User: A tyrosine on a loop of nicotinamide-nucleotide amidase from Bacteroidales sits among the aromatic side chains of a nanobody, both chains numbered sequentially.

The target: MDIEIKAISKEINLLLWKNDETLSTAESCTGGMISSAITTFPGSSHFFKGGVISYTNEIKINVLGVRQETINKYTEVSEQTAREMVEGVRRLMDTTYGVAVTGFAGPGGGTAENPVGTIWIAVGDQYDVIVRKLEDNDGREKNMARAAAVALTMLKELLISRQKED

The starting nanobody: QVQLQESGGGLVEAGGSLRLSCLGSGLTSSIKSTGWFRQAPGKEREFVASILSNSGFTNYADSVKGRFTISRDNAKNTVYLQMSSLKPEDTAVYYCAGRRGREFDVWGQGTQVTVSS

Computed backbone of the complex, before any changes:
């Protein structure tokens, strides 16, 4: 596991544990890398409730509640789908926060509008959602690792924003 | 301290539009997110929309997606809620709220919106 991912995961663990808040994940192209990073350190069961690896549109729809209309209009690789994935997993697992990732890690897949390397990431709670689009293509393994690191960084940013300033 | 004050509520016919304003004063730089909430008689307060101070990302309740737009004007310290295609079920007291830490802990007094059929 990347040293950067371990460091970010440790910080997230401390923030969630301190505040008695919970987390769930909805992964597709990352295949469970985000969940694996979160559970690296002991004690993650206090805040991490679980995740869904929604590798197909069927699972995004039937388990996470992503709307068929959203996929028809925007495809599964879109901001709108990522937002619905994070909303869906938070509702399914009853968690404070959710992290969602959907995209084409490669080497296959992709379209003219969403080429290989296109990955949408959403992180949010019941009120606020942060989204990012990744567009770089450095091969499947690097694309997956980058998406996991960015997703964890986005989660850390949201958690820090919820710390009260003096 | 930071204070929020709503304005722009009123009576409007179904299908009509209103724009609510939320004016911030005091230490508004402490607000990380501004949200609109609403409460109809006999119901619990519910989330309507939010906008993040830094990034400007927005989020909407399903019941208002496509009809309401939240926006902000940083020069005026004001967050807006543009409401369109209003329905009688949108009738409520609308509250502006600010999140400085974990929760929305700064609240305006509310402005009444009434949508007649």
């Amino acid at each position: 596991m990347d040293i950067e991912i371990k460091a970010i995961s440790k910080e997230i663990n401390l923030l969630l544990w301190k505040n008695d808040e919970t987390l769930s994940t909805a992964e597709s192209c990352t295949g469970g890398m985000i969940s694996s990073a979160i559970t690296t350190f002991p004690g993650s069961s206090h805040f991490f409730k679980g995740g869904v690896i929604s590798y197909t549109n069927e699972i995004k729809i039937n388990v996470l509640g992503v709307r068929q209309e959203t996929i028809n209009k925007y495809t599964e690789v879109s901001e709108q789908t990522a937002r619905e994935m994070v909303e869906g997993v938070r509702r399914l697992m009853d968690t404070t926060y959710g992290v969602a990732v959907t995209g084409f890690a490669g080497p296959g897949g992709g379209t003219a509008e969403n080429p290989v390397g296109t990955i949408w990431i959403a992180v949010g709670d019941q009120y606020d959602v942060i989204v990012r689009k990744l567009e770089d293509n450095d091969g499947r393994e690097k694309n997956m690792a980058r998406a996991a690191a960015v997703a964890l960084t986005m989660l850390k940013e949201l958690l820090i924003s919820r710390q009260k300033e003096d | 301290q930071v204070q929020l004050q709503e304005s722009g509520g009123g009576l409007v016919e179904a299908g009509g539009s209103l724009r609510l304003s939320c004016l911030g004063s005091g230490l508004t730089s402490s607000i990380k997110s501004t949200g609109w909430f609403r409460q109809a008689p006999g119901k619990e307060r519910e989330f309507v929309a939010s906008i993040l101070s830094n990034s400007g990302f927005t989020n909407y309740a399903d019941s208002v997606k496509g009809r309401f737009t939240i926006s902000r004007d940083n020069a005026k310290n004001t967050v807006y809620l543009q409401m369109s295609s209003l329905k009688p079920e949108d009738t409520a007291v609308y509250y502006c709220a600010g999140r400085r830490g974990r929760e929305f802990d700064v609240w305006g007094q509310g402005t009444q919106v009434t949508v007649s059929s």

What holds them together?

Advisor: Every structure and outcome here is computed, with no measured affinity behind it. That tyrosine, the target's Tyr127, rests against the binder's Phe37, Phe47 and Phe104. CDR2 lies along the adjoining target strand, Asp128 to Val131, while CDR3 reaches the charged stretch around the target's Arg162 and Lys164.

User: Take the binder mutant Ser33Phe+Phe57Met+Asp105His. On the target, Ser33 hydrogen-bonds to Asp128, Phe57 rests on Ile130 and Val131, and Asp105 pairs with Lys164. What happens?

Advisor: It comes out far behind in the prediction, with no reliable pose. Losing a hydroxyl and a negative charge may remove polar anchors, though the edits cannot be separated.

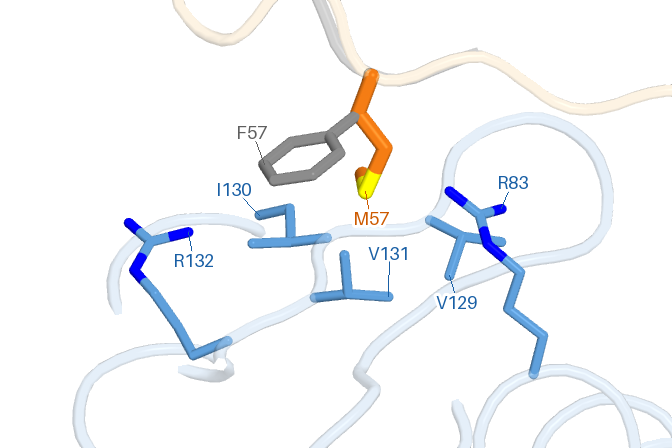
Phe57Met overlaid on the earlier pose near Ile130 and Val131, with the old side chain gray, the new one orange and target residues blue. The close-ups each come from a single predicted structure, whose polar contacts are dashed; the description keeps to bonds found in a majority of the models.

User: And Lys32Arg+Ser50Gly+Phe104Glu? Lys32 forms a salt bridge with Glu165, Ser50 hydrogen-bonds to Asp128 and the Tyr127 backbone, and Phe104 leans on Tyr127.

Advisor: This mutant underperforms badly in silico, and its placement is uncertain. Glycine has no hydroxyl, and glutamate is probably a poor partner for the tyrosine ring.

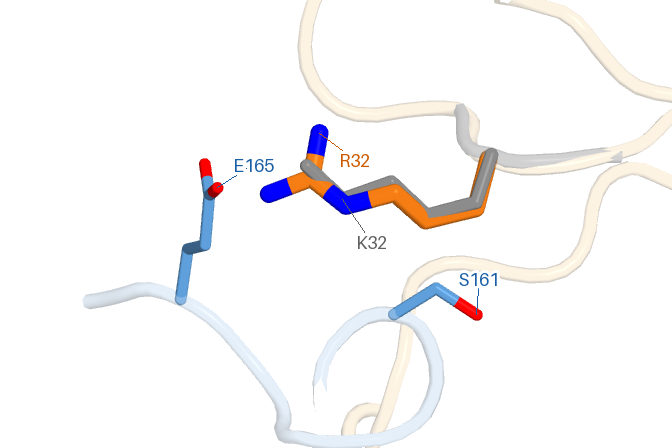
Lys32Arg overlaid near Ser161 and Glu165.

User: What about Ser33Ile+Asn59His+Gly101Arg? Ser33 bonds to Asp128, Asn59 bonds to the Tyr127 backbone and touches Val129, and Gly101 skims Ser161 through Lys164.

Advisor: It is expected to be a much weaker binder. No dependable complex emerges; three larger side chains may crowd the interface.

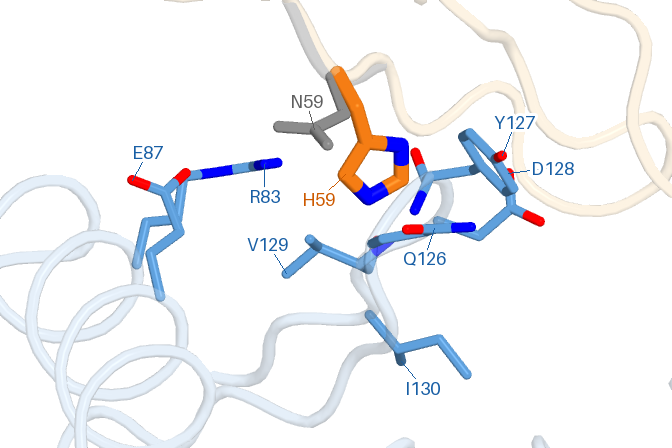
Asn59His overlaid near Glu87, Tyr127 and Val129.

User: Ser33Ala+Leu52Asn+Arg99Lys changes three neighbours of Asp128: Ser33 hydrogen-bonds to it, Leu52 lies against it and Ile130, and Arg99 forms a salt bridge with it. The result?

Advisor: A far poorer predicted binder, without a settled pose. Lysine keeps the charge, but the hydrogen-bond network around the aspartate plausibly needs more than that.

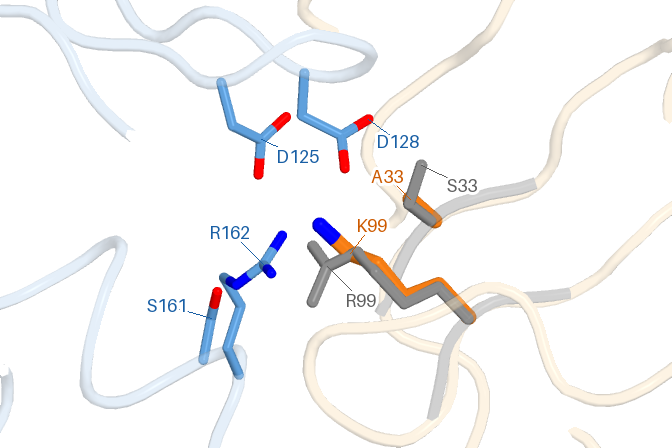
Arg99Lys and Ser33Ala overlaid near Asp128 and Arg162.

User: How does Phe57Tyr+Arg100Pro+Arg102Lys fare? Phe57 covers Ile130 and Val131, Arg100 sits near Lys164, and Arg102 engages the target's Asn19, Glu21 and Arg162.

Advisor: It comes out far ahead in the prediction and becomes the best design so far. Tyr57 keeps the packing and adds a hydrogen bond to the Val131 backbone. Pro100 grazes Ser161, and Lys102 retains the Glu21 salt bridge. The binder's Arg99 loses its bond to the Ser161 backbone but gains a salt bridge with Asp125 and packs against Arg162. The new bonds and less repulsion between positive charges may both help, but no edit is isolated.

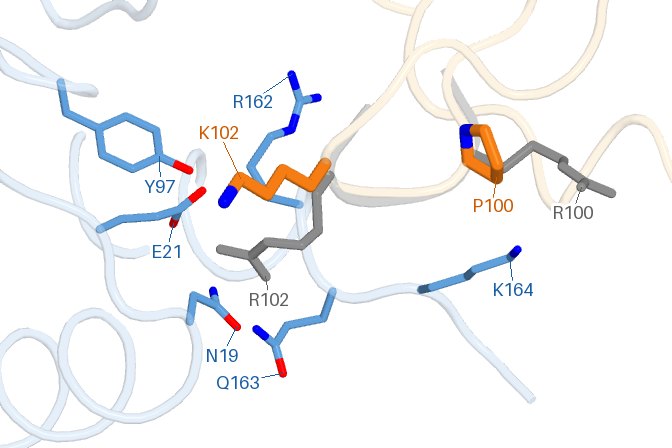
Arg102Lys and Arg100Pro near Asn19, Glu21, Arg162 and Lys164.

User: Building on that, Thr58Ile+Asp105Ser? Thr58's backbone bonds to the target's Arg83, and Asp105 now has no steady partner.

Advisor: The pair is predicted to weaken binding greatly. Ile58 keeps the backbone bond and Ser105 makes no lasting contact, so the contacts leave the drop unexplained.

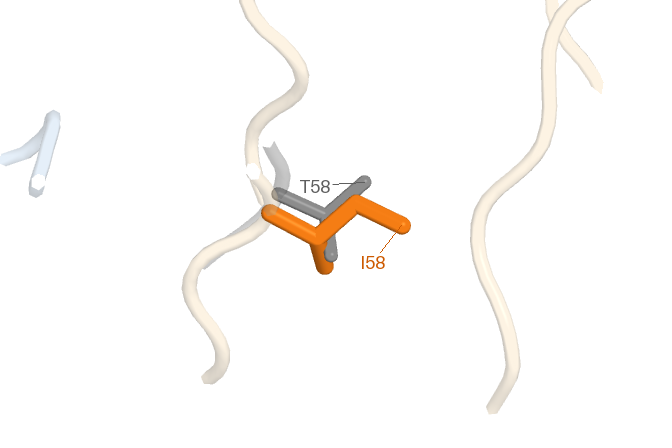
Thr58Ile, with no target residue close enough to draw.

User: And Ser33Leu+Leu52Phe+Pro100Arg? Ser33 bonds to Asp128, Leu52 meets Asp128 and Ile130, and Pro100 brushes Ser161.

Advisor: It falls far behind in the prediction, with no trustworthy pose. Bulk beside Asp128 could be responsible, as could restoring a positive charge near Lys164.

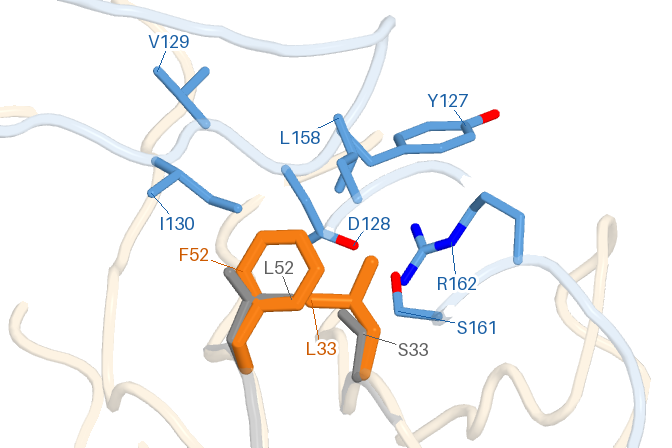
Leu52Phe and Ser33Leu overlaid near Asp128 and Ile130.

User: What of Thr58Ala alone, at the residue whose backbone bonds to Arg83?

Advisor: It underperforms in silico, although that bond survives. Threonine may support the shape of CDR2 in a way neither alanine nor isoleucine does, but the contacts do not show this.

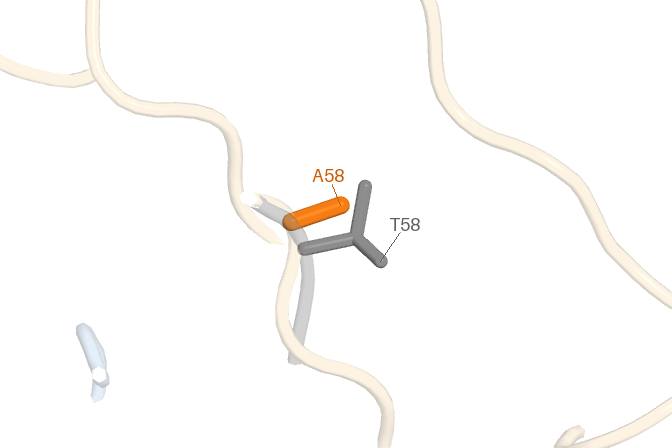
Thr58Ala, with no target residue in drawing range.

User: Lys32Arg+Pro100Ile+Gly101Thr alters residues that only lightly touch Ser161 or the target residues just after it. How does it do?

Advisor: It is a much poorer predicted binder and finds no convincing pose. Proline and glycine have unusual backbone preferences, so replacing both might reshape CDR3.

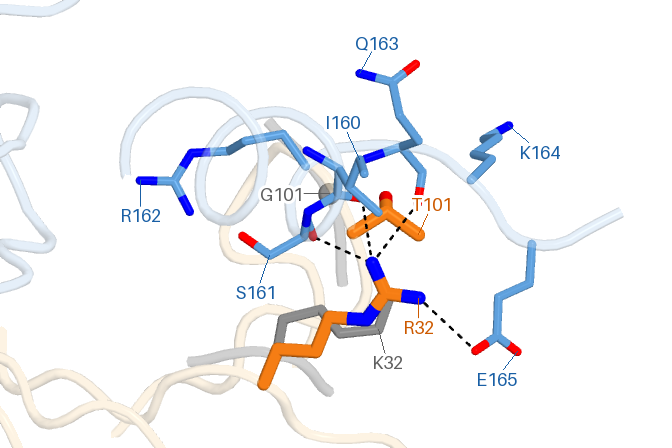
Lys32Arg and Gly101Thr near Ser161, Arg162 and Glu165.

User: And Asn59His by itself? Asn59 lies against Tyr127 and hydrogen-bonds to its backbone.

Advisor: A much weaker binder is expected. His59 bonds to the target's Glu87 and touches Glu87, Tyr127 and Val129, but loses the backbone bond. That bond probably positions CDR2 in a way the extra contacts cannot replace.

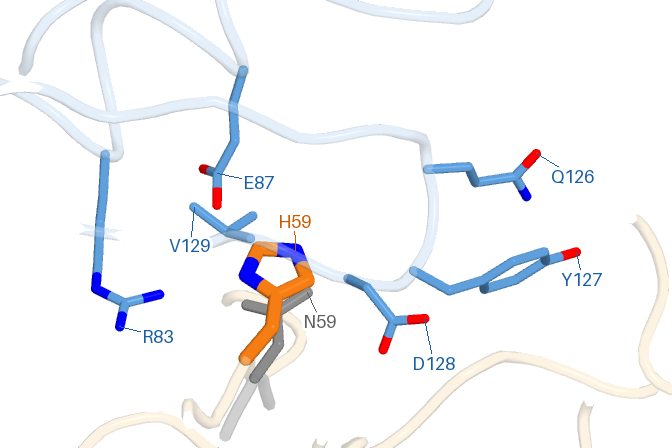
Asn59His near Glu87, Tyr127 and Val129.

User: What about Ser50Asn+Leu52Asn+Gly101Arg? Ser50 bonds to Asp128 and the Tyr127 backbone, Leu52 contacts Asp128 and Ile130, and Gly101 skims Ser161 and Arg162.

Advisor: This mutant underperforms heavily in silico, its pose unresolved. Asparagine may not fit where serine does, and another arginine could repel Arg162.

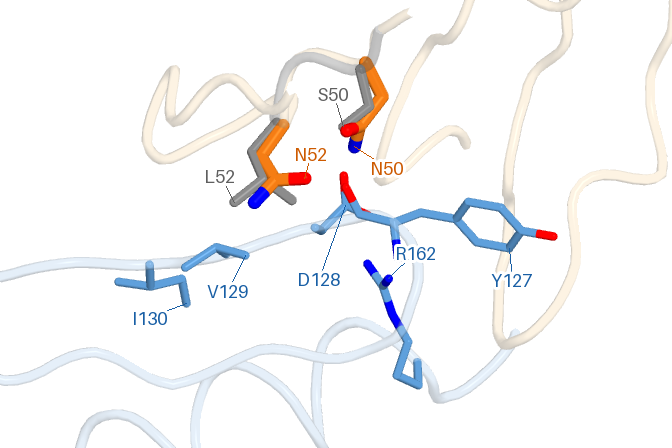
Leu52Asn and Ser50Asn overlaid near Tyr127, Asp128 and Ile130.

User: Asp105Glu lengthens a side chain that currently lacks a steady target contact. Does it matter?

Advisor: It is predicted to strengthen binding and is carried forward as the best design so far. Glu105 forms a salt bridge with Lys164, and the binder's Gly101 backbone gains a hydrogen bond to Arg162. The extra methylene likely brings the charge within reach.

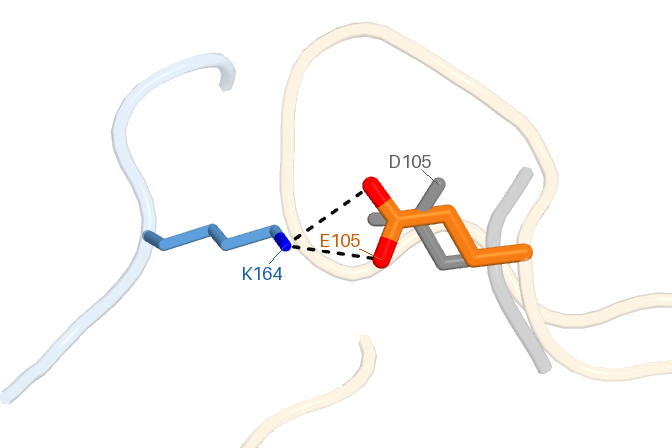
Asp105Glu beside Lys164.

User: And Arg99Phe? Arg99 forms salt bridges with Asp125 and Asp128 and lies against Arg162.

Advisor: The edit is predicted to weaken binding sharply, leaving no reliable pose. Pairing with the aspartates apparently outweighs any repulsion from Arg162, and a neutral ring cannot supply it.

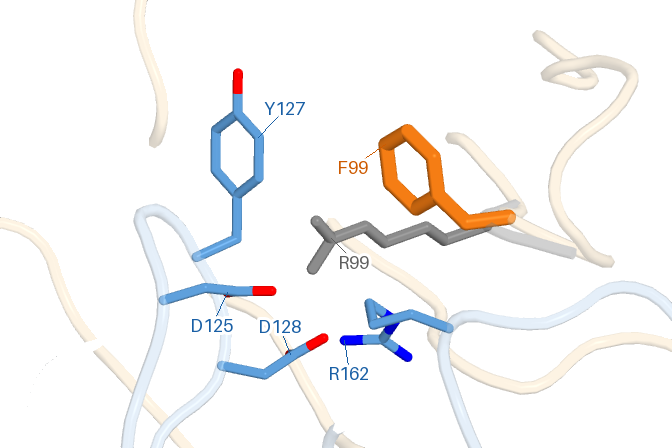
Arg99Phe overlaid near Asp125, Asp128 and Arg162.

User: How about Ser50Leu+Arg99His+Lys102Trp? Ser50 bonds to Tyr127 and Asp128, Arg99 pairs with the aspartates, and Lys102 touches Glu21 and bonds backbone to backbone with Arg162.

Advisor: It comes out far behind in the prediction, with no clear placement. Each edit removes a hydroxyl or dependable positive charge facing an acidic residue, so any could contribute.

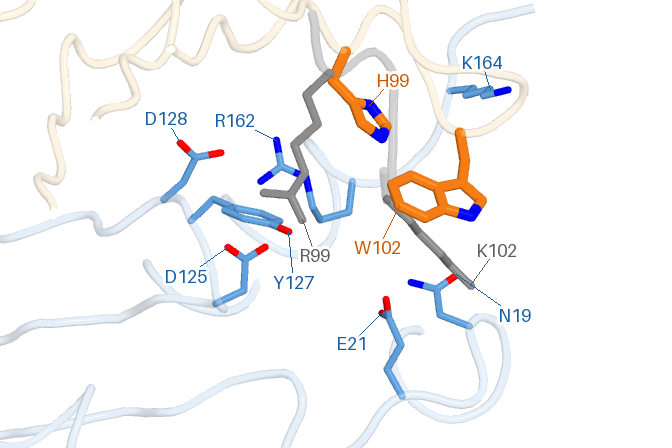
Lys102Trp and Arg99His overlaid near Glu21, Asp125 and Asp128.

User: What does Glu105Tyr do, given Glu105's salt bridge with Lys164?

Advisor: It gives a far poorer predicted binder with an uncertain pose. Tyrosine has length but no charge, which suggests this position benefits from both.

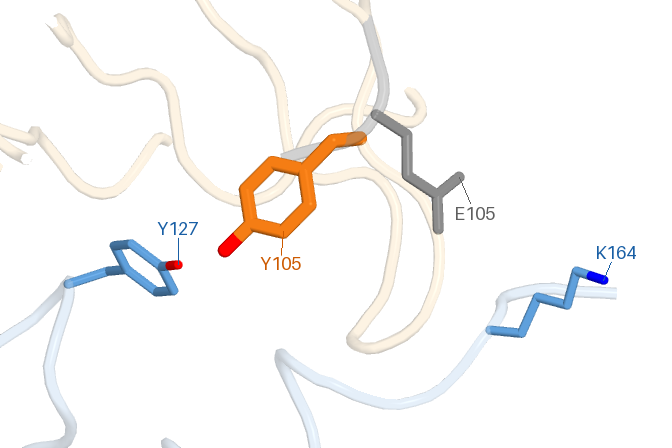
Glu105Tyr near Tyr127 and Lys164.

User: And Ser30Gln+Leu52Arg? Ser30 just brushes Glu165, and Leu52 rests on Asp128 and Ile130.

Advisor: Binding is expected to be much weaker, and no dependable pose appears. Arginine might be too long here, or too near Arg162, though Gln30 could share the blame.

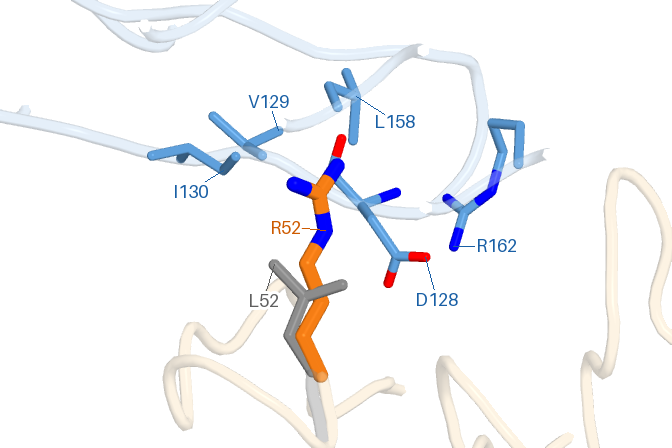
Leu52Arg overlaid near Asp128, Ile130 and Arg162.

User: What about Pro100Trp? Pro100 makes only glancing contact with Ser161, Gln163 and Lys164.

Advisor: It underperforms by a wide margin in silico. Trp100 merely grazes Ser161 and Gln163, and Gly101 loses its bond to Arg162. Proline probably holds the loop in a suitable shape.

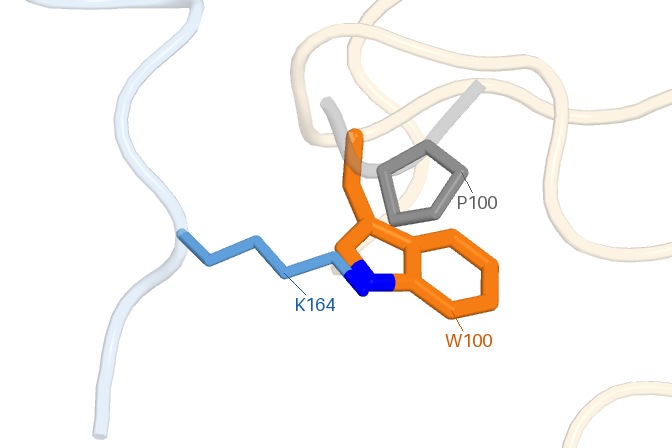
Pro100Trp near Lys164.

User: And Thr34Phe+Leu52Ile? Thr34 has no steady target contact, while Leu52 touches Asp128 and Ile130.

Advisor: This mutant outperforms the best design so far in silico and replaces it. Phe34 has no steady partner either, and Ile52 packs only against Asp128. The contacts do not explain the gain; better packing within the nanobody is possible, and neither edit is isolated.

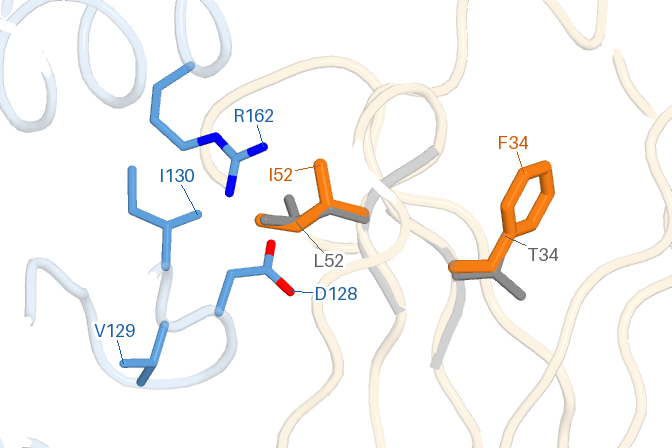
Leu52Ile and Thr34Phe near Asp128 and Ile130.

User: Which design is best overall?

Advisor: That one, carrying Thr34Phe+Leu52Ile+Phe57Tyr+Arg100Pro+Arg102Lys+Asp105Glu. It comes out far ahead of the start in the prediction, with a confidently modelled interface.

Its sequence: QVQLQESGGGLVEAGGSLRLSCLGSGLTSSIKSFGWFRQAPGKEREFVASIISNSGYTNYADSVKGRFTISRDNAKNTVYLQMSSLKPEDTAVYYCAGRPGKEFEVWGQGTQVTVSS

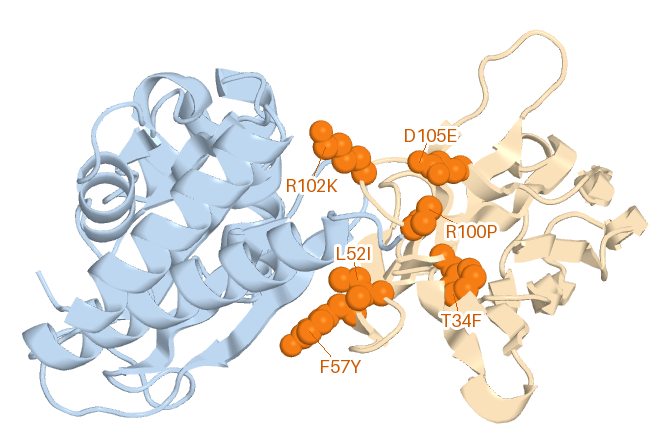
The final complex, target pale blue and binder pale orange, with side chains that differ from the start as orange spheres.

User: What does this target want from a binder?

Advisor: The predictions favor aromatic packing around the target's Tyr127, from Phe37, Phe47 and Phe104, with Asn59 bonding to its backbone. The target's acidic patch takes Arg99 across Asp125 and Asp128, and small hydroxyls from Ser33 and Ser50, although those serines change only alongside other edits. Along the strand, the favored design has aliphatic Ile52 on Asp128, Tyr57 on Ile130 and Val131, and Thr58 retained. In CDR3, Pro100 and Gly101 follow the target's basic stretch, Lys102 meets Asn19 and Glu21, and Glu105 reaches Lys164.

The predictions argue against bulky replacements for those serines or Pro100, histidine at 59, extra positive charge near Arg162 and Lys164, and removing the charge at 99 or 105.